# Mutating a minibinder against an archaeal pyridoxamine 5'-phosphate oxidase domain

The target was an archaeal pyridoxamine 5'-phosphate oxidase N-terminal domain-containing protein, possibly just one domain of it: MNEISNFIEKHNTLTLATEKNHDIFAAALFYVSIEKGTSLLFVSNSKSDHIENLKHNEKCAVTIQENNLDWENIKGVQLKGTIELASEKYWDEYLGKFQYISESETLTKAMKKVNLYKLKITWARFIDNSKGFGNKKEYNYS

The starting design was a 66-residue minibinder: NDDDSDLEVIDPDTGITLVYNKDTGILRVYDADGELLEEVKINKEGFRMLRRAFTPKEVLEILEEQ

Backbone model:
């Protein structure tokens, strides 16, 4: 559990997979870890393909991984969870992690065109090849 | 749409094109005919966020909003 939470908190980009009527879409998104690494925040245009999918199926899968690693040092997290609109109180947490947004008039305007979403993690697998090839640990959150 | 041309992203539906200069921090937006529509200064991280969250047409709409 602590390894997964620490890994999630040290990264800021995830790949999100969503599904609607057996059609799968994947997108890369910036995120903020909240609630001690048990939930993730991200912004998205309400018209994007992944948000349209989530309106029909709230379930998702996620990967978070380090770049530029030799295969022997691959480290990453695979997640399953559900996504909903985040309550308004989470905006301060999101913007606090991406301070360059408030320094830009363009990005401030862009934030008016997105919604904030919360991903609740229900299952995770931590992969760490540096501890042995194929080393994996799995956790259920609730 | 590639590593060097993270400087250029074309909207496949409209031909609207984002061109970002990493050295100056200037983002330029062009129409399908190559005419300059908008220009703004934005840091690299901000450009990456726009590119991940929006299409080039949507970026143009953001820049045109008052």
């Amino acid at each position: 559990m602590n390894e997964i939470s620490n890994f999630i908190e040290k990264h800021n980009t995830l790949t999100l997979a969503t599904e609607k009527n057996h059609d799968i879409f994947a997108a890369a998104l910036f995120y903020v870890s909240i609630e001690k690494g048990t939930s993730l925040l991200f912004v998205s245009n309400s018209k994007s393909d992944h948000i349209e999918n989530l309106k029909h199926n709230e379930k998702c899968a996620v990967t978070i991984q380090e770049n530029n690693l030799d295969w022997e040092n691959i480290k990453g997290v695979q997640l399953k969870g559900t996504i909903e609109l985040a309550s308004e109180k989470y905006w301060d947490e999101y913007l606090g992690k991406f301070q360059y947004i408030s320094e830009s008039e363009t990005l401030t305007k862009a934030m008016k065109k997105v919604n904030l979403y919360k991903l609740k993690i229900t299952w995770a697998r931590f992969i760490d090849n540096s501890k042995g090839f194929g080393n994996k640990k799995e956790y259920n959150y609730s | 749409n590639d590593d060097d041309s993270d400087l250029e992203v074309i909207d496949p539906d409209t031909g609207i094109t984002l061109v970002y200069n990493k050295d100056t921090g200037i983002l330029r937006v062009y129409d399908a005919d190559g005419e300059l529509l908008e220009e703004v200064k934005i840091n690299k991280e901000g450009f990456r966020m726009l590119r991940r969250a929006f299409t080039p047409k949507e970026v143009l709409e953001i820049l045109e909003e008052q």

The site centred on a helical stretch of the target, including Y100, I101, T106, L107, K109, A110 and K113, with F30 on a nearby strand and N45 in a loop. The binder's first helix set M49 against target F30, F98, Y100 and I101, while binder I42 and L50 met target L107. Binder F54, in a loop, and I62, in the second helix, both lay against target A110 and K113.

Every structure and change in binding described here was computed, and none was measured. Each design was made from the best one so far, called the parent, and compared with it.

## E45K and E58I

The first design combined E45K in the first helix with E58I in the second, and by the model it was far less likely to bind. In the parent, E45 lay against target Y100 and E58 hydrogen-bonded to target N45. Lysine reversed one charge, and an isoleucine side chain cannot form that hydrogen bond. Either could have mattered, but the mutant could not be placed reliably on the target.

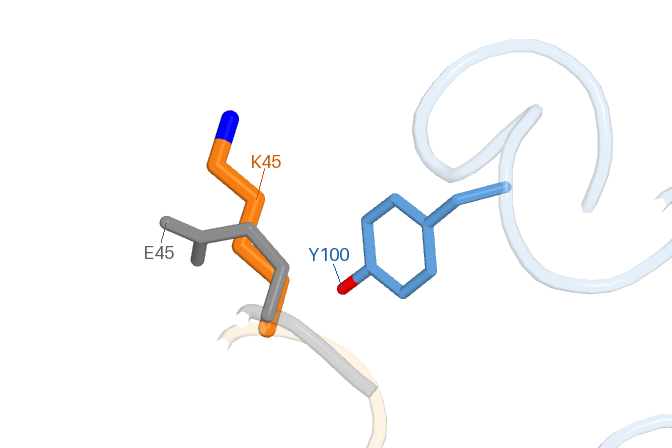
E45K beside target Y100, with the old side chain in gray, the new one in orange and the target in blue. These views use one predicted model apiece and draw its polar contacts as dashes; some don't hold up in repeat predictions, and the text doesn't count them.

## A53G, F54W and E65D

Together, A53G, F54W and E65D made predicted binding far less likely. A53, ending the first helix, had only grazed target N45, but F54 had touched target A110, K113 and V114, and loop residue E65 had formed a salt bridge with target K113. No dependable complex emerged. Tryptophan may have been too bulky, aspartate too short for the salt bridge, or glycine too flexible for the helix.

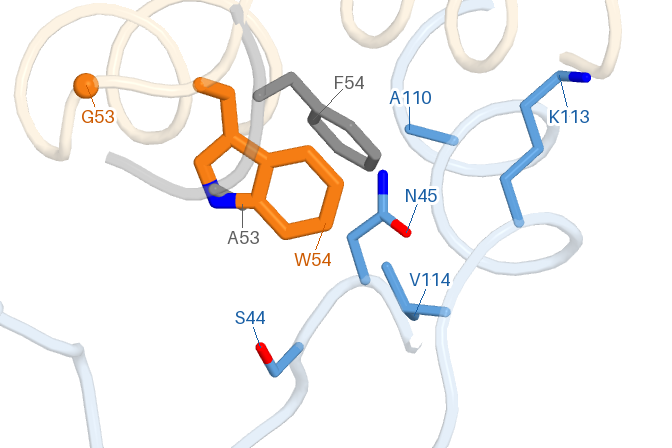
F54W and A53G overlaid on the parent's pose, near target S44, N45, A110, K113 and V114.

## M49Y, E58T and E61L

With M49Y, E58T and E61L, the design was less likely to bind, according to the model. Tyrosine kept methionine's partners, added target M111 and hydrogen-bonded to target Y94. In the second helix, however, T58 lost the hydrogen bond to target N45, and L61 only brushed target K113. The binder also shifted, gaining contacts elsewhere but parting F54 from target A110 and I62 from target K109. The local gains apparently did not cover those losses.

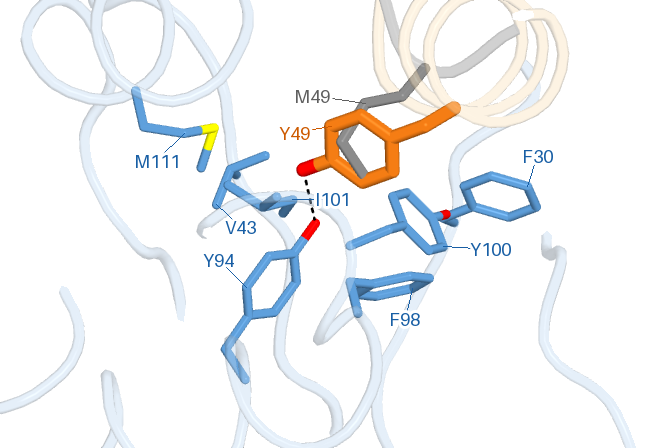
M49Y among target F30, V43, Y94, F98, Y100, I101 and M111.

## L50A, I62D and E65V

The model judged L50A, I62D and E65V far less likely to bind than the parent, and found no trustworthy placement. L50 had rested on target L107, and I62 on target K109, A110 and K113. The mutations trimmed one hydrophobic side chain, gave another a charge and removed the acid that paired with target K113. Any of these could account for the drop.

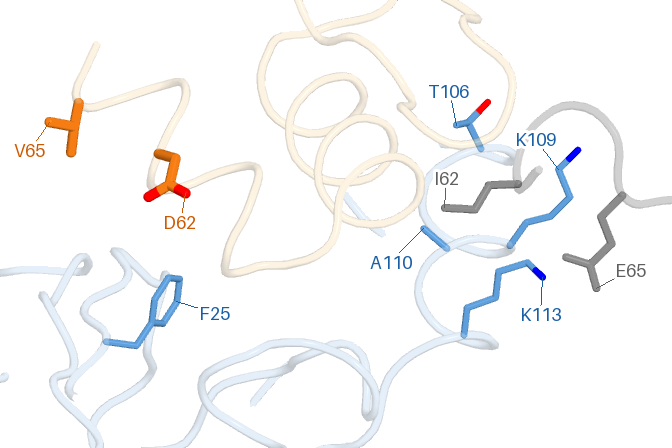
I62D and E65V overlaid on the parent's pose, near target F25, T106, K109, A110 and K113.

## I42L and I62Q

Pairing I42L, in the fourth strand, with I62Q left the design far less likely to bind in the model. Its position was too uncertain to tell whether leucine kept I42's contact with target L107. Glutamine may have been a poor match for I62's patch, since alanine and the carbon stems of lysines can offer a nonpolar surface despite the lysines' charged tips.

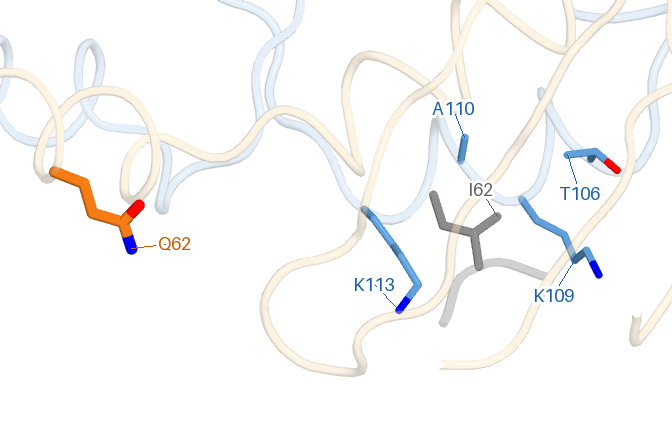
I62Q overlaid on the parent's pose, with target T106, K109, A110 and K113.

## R52K and I62V

Two conservative mutations, R52K in the first helix and I62V, lowered the modelled likelihood of binding. R52 had leaned on target F30, and lysine keeps arginine's charge without its flat end group. Valine offers one carbon fewer than isoleucine to the surface around target A110. Both might have loosened the packing, though the new arrangement was too uncertain to show it.

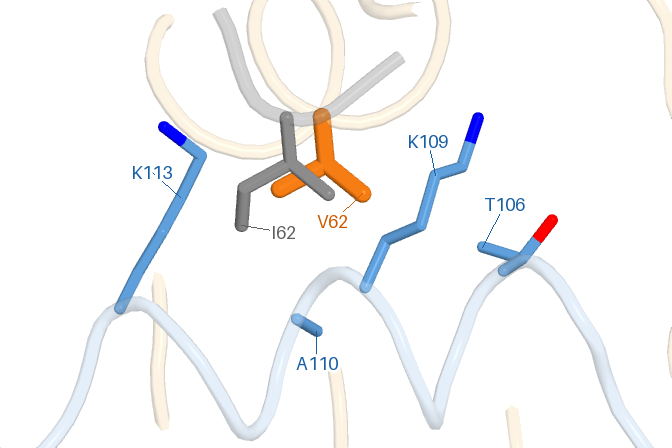
I62V beside target T106, K109, A110 and K113.

## F54H and L63K

A design carrying F54H and L63K was far less likely to bind, by the model, and had no reliable bound structure. F54 had covered target A110, K113 and V114, while L63 in the second helix had met target T106. Both replacements were more polar, which plausibly made them costlier to bury.

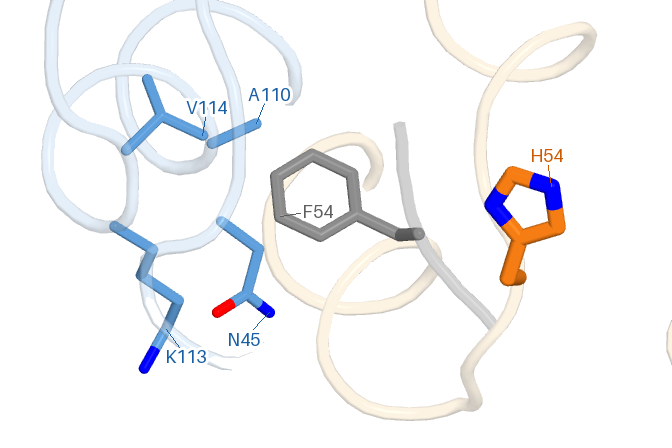
F54H overlaid on the parent's pose, with target N45, A110, K113 and V114.

## E45D and R52Q

Two mutations in the first helix, E45D and R52Q, made the design more likely to bind, by the model. D45 stayed against target Y100, while Q52 touched target L29 where arginine had touched F30. Target Y100 also gained binder N43 as a partner and lost M49. These shorter polar side chains may have fitted the surface better, though neither was tested alone. This design became the parent.

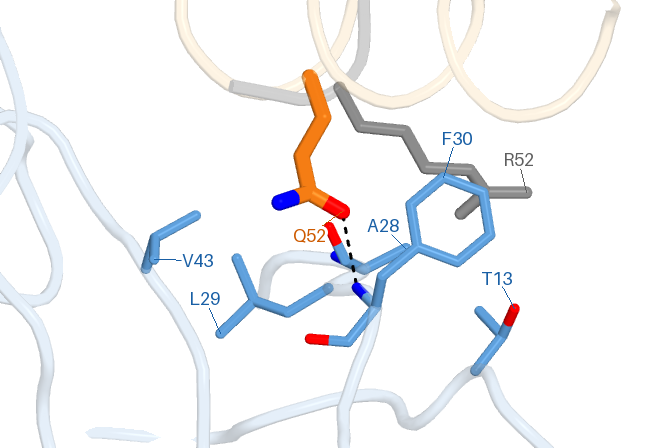
R52Q near target T13, A28, L29, F30 and V43.

## Y30F and E61D

After Y30F in the binder's third strand and E61D in its second helix, predicted binding was about as likely as before. Neither position made a consistent contact with the target, before or after, which fits the lack of effect. The parent was kept.

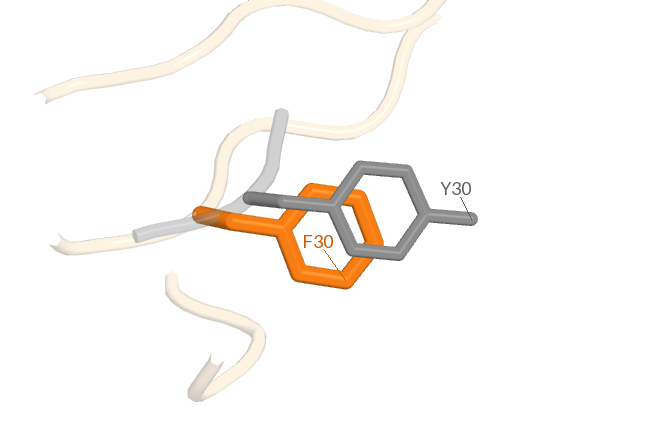
The binder's Y30F, with no target residue close enough to draw.

## D45G and F54T

Introducing D45G and F54T made binding far less likely in the prediction. D45 had touched target Y100, and F54 the patch around target A110. Neither replacement held on to the target, and the binder adopted a different pose. Removing side-chain bulk at two separate places probably left too little to keep the original orientation.

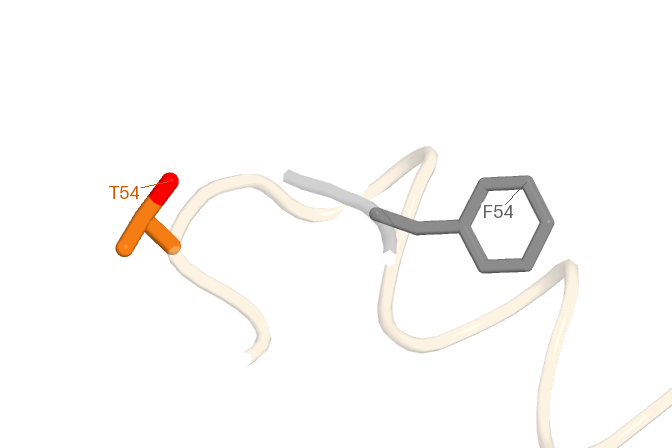
F54T with the parent overlaid on the mutant's pose and no target residue close enough to draw.

## N43F, D45M and R48W

The model rated N43F, D45M and R48W less likely to bind than the parent. F43, in the loop before the first helix, kept the contact with target Y100, and W48 in that helix kept arginine's contact with target F30. M45 reached both rings, and M49 regained target Y100. The contacts did not explain the decline, but more hydrophobic packing was evidently no guarantee of improvement.

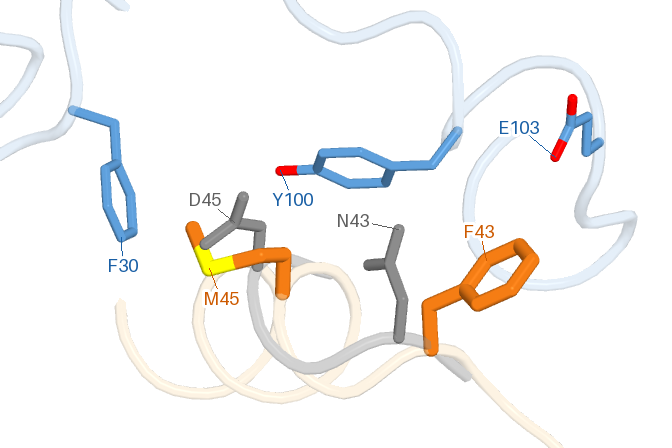
D45M and N43F beside target F30, Y100 and E103.

## G46A, R48Y and M49F

Three first-helix mutations, G46A, R48Y and M49F, gave a design far less likely to bind, by the model. A46 pressed on target L107, which glycine had only skimmed, and Y48 stayed on target F30. F49 lost target F98 but reached target V43 and L107. Meanwhile, binder I42 came away from target L107 and binder N43 from target Y100, suggesting that the added bulk displaced its neighbours.

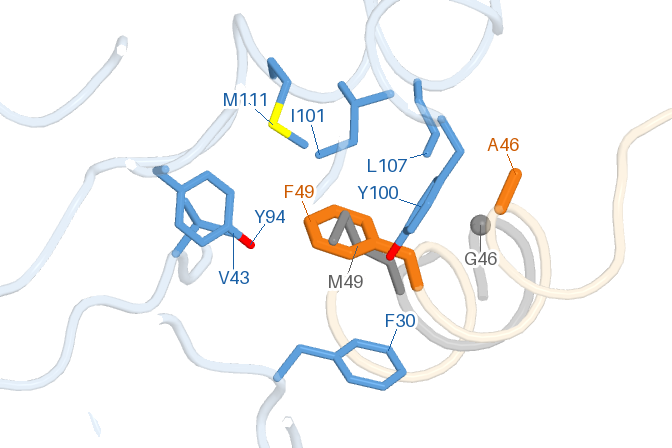
M49F and G46A among target F30, V43, Y94, Y100, I101, L107 and M111.

## M49A and Q52V

Modelled binding became far less likely with M49A and Q52V, and no convincing complex was found. In the parent, M49 reached target F30, F98, I101 and M111, and Q52 touched target L29. Alanine would probably leave that hydrophobic pocket underfilled, although valine, which is poorly suited to helices, may have shared the blame.

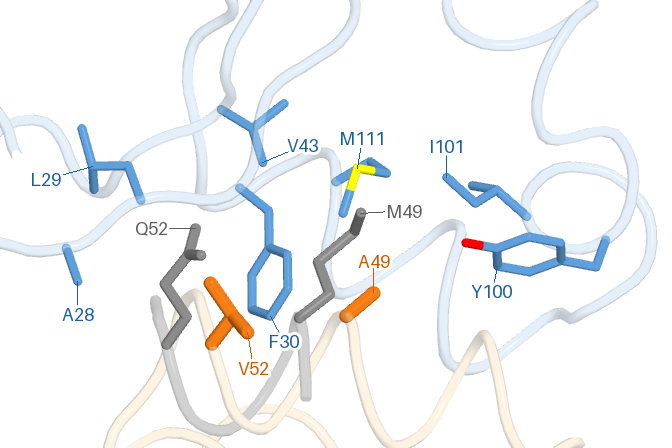
M49A and Q52V near target A28, L29, F30, V43, Y100, I101 and M111.

## D45L and M49F

Combining D45L with M49F produced a design that the model considered less likely to bind. L45 remained on target Y100, while F49 gave up target F98 and added target V43, Y94 and Y100. Binder N43 lost target Y100, and Q52 lost target L29. Every design with an aromatic residue at 49 had shed contacts elsewhere, so flexible methionine may have fitted this pocket more easily than a rigid ring.

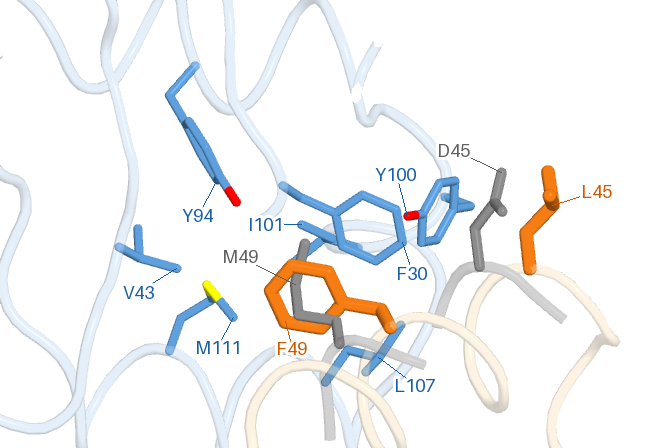
M49F and D45L among target F30, V43, Y94, Y100, I101, L107 and M111.

## D45W, R48M and Q52L

By the model, D45W, R48M and Q52L reduced the likelihood of binding. All three new side chains touched target F30, with position 52 moving there from target L29. W45 also kept target Y100, and M49 regained it. The contacts offered no clear cause, though polar residues may be preferable at these positions if they remain partly exposed to water.

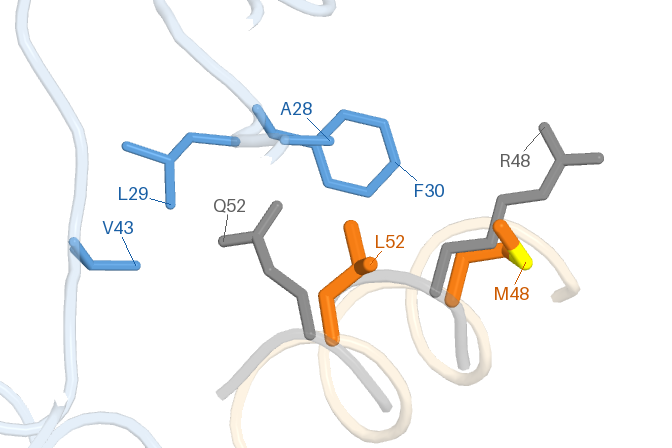
Q52L and R48M beside target A28, L29, F30 and V43.

## N43V and L63M

With N43V and L63M, the design was more likely to bind, according to the model. Binder V43 lay on target Y100 as asparagine had. Position 63 exchanged its packing against target T106 for a backbone hydrogen bond to target K109. Elsewhere, D45 gained target F30 and M49 regained target Y100. The interface may have settled more snugly, but the two mutations' effects could not be separated. Both were carried forward.

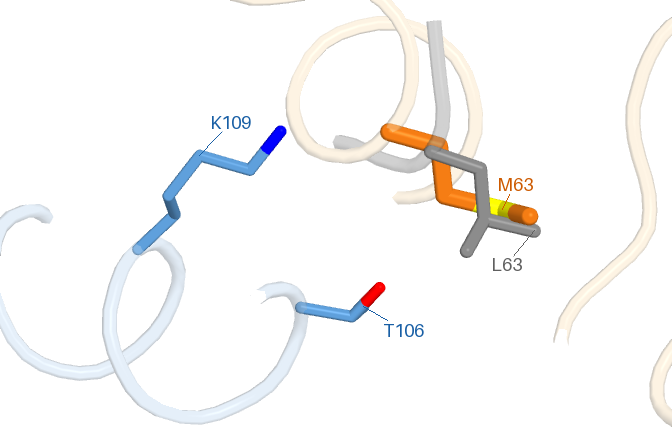
L63M beside target T106 and K109.

## D3A, V9D and A53L

The combination of D3A, V9D and A53L raised the predicted likelihood of binding. Positions 3 and 9, in a loop and the first strand, had no lasting target contact in either design. A53 had only grazed target N45 and V114, whereas leucine nestled against target V43 and S44 and made a backbone hydrogen bond to target N45. That was a plausible source of the gain, though the other two mutations might have contributed through the binder's fold. All three passed into the new parent.

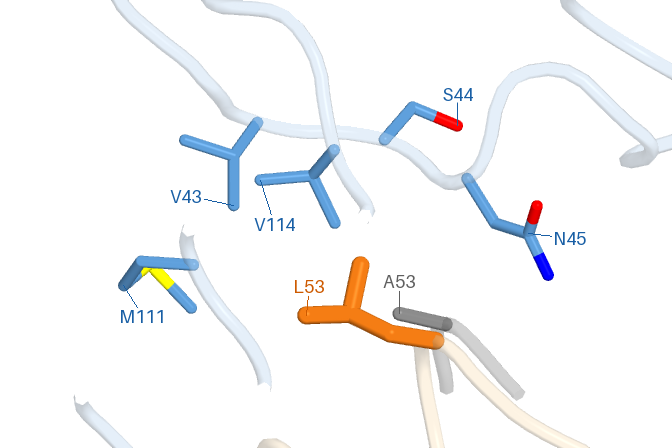
A53L among target V43, S44, N45, M111 and V114.

## D45S and E58D

Shortening two side chains through D45S and E58D made the design less likely to bind in the model. Serine kept target Y100 but lost target F30. D58 no longer hydrogen-bonded to target N45, presumably because aspartate has glutamate's charge without its reach. Neither mutation was kept.

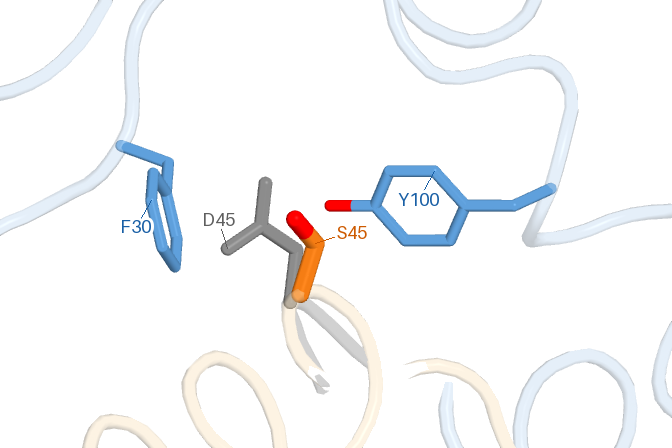
D45S beside target F30 and Y100.

## The final design

The best design carried D3A, V9D, N43V, E45D, R52Q, A53L and L63M. By the model, it was far more likely to bind than the starting design, and its interface was predicted with confidence.

Its sequence was: NDADSDLEDIDPDTGITLVYNKDTGILRVYDADGELLEEVKIVKDGFRMLRQLFTPKEVLEIMEEQ

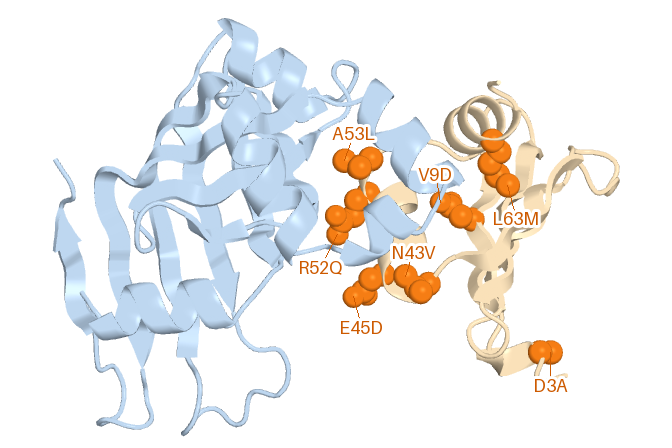
The whole final complex, with the target in pale blue, the binder in pale orange and the side chains that differ from the start as orange spheres.

## What this target wants from a binder

The predictions favored a hydrophobic core of well-matched sizes. Binder M49 sat among target F30, F98, Y100 and I101, with binder I42 and L50 on target L107. Binder F54 and I62 covered the surface around target A110 and K113, and leucine at 53 extended the packing to target V43 and S44. The best design also had valine at 43 against target Y100, and methionine at 63 with a backbone hydrogen bond to target K109.

Around that core, the model preferred polar side chains. D45 and R48 lay against target F30, and Q52 hydrogen-bonded to that residue's backbone in the final complex. Glutamates at 58 and 65 reached target N45 and K113, respectively.

The predictions argued against a ring or alanine at 49, replacing F54 or I62, shortening or removing those two glutamates, and loading 45, 48 and 52 with hydrophobic residues. Because mutations always came in groups, each of these preferences is an inference from combinations.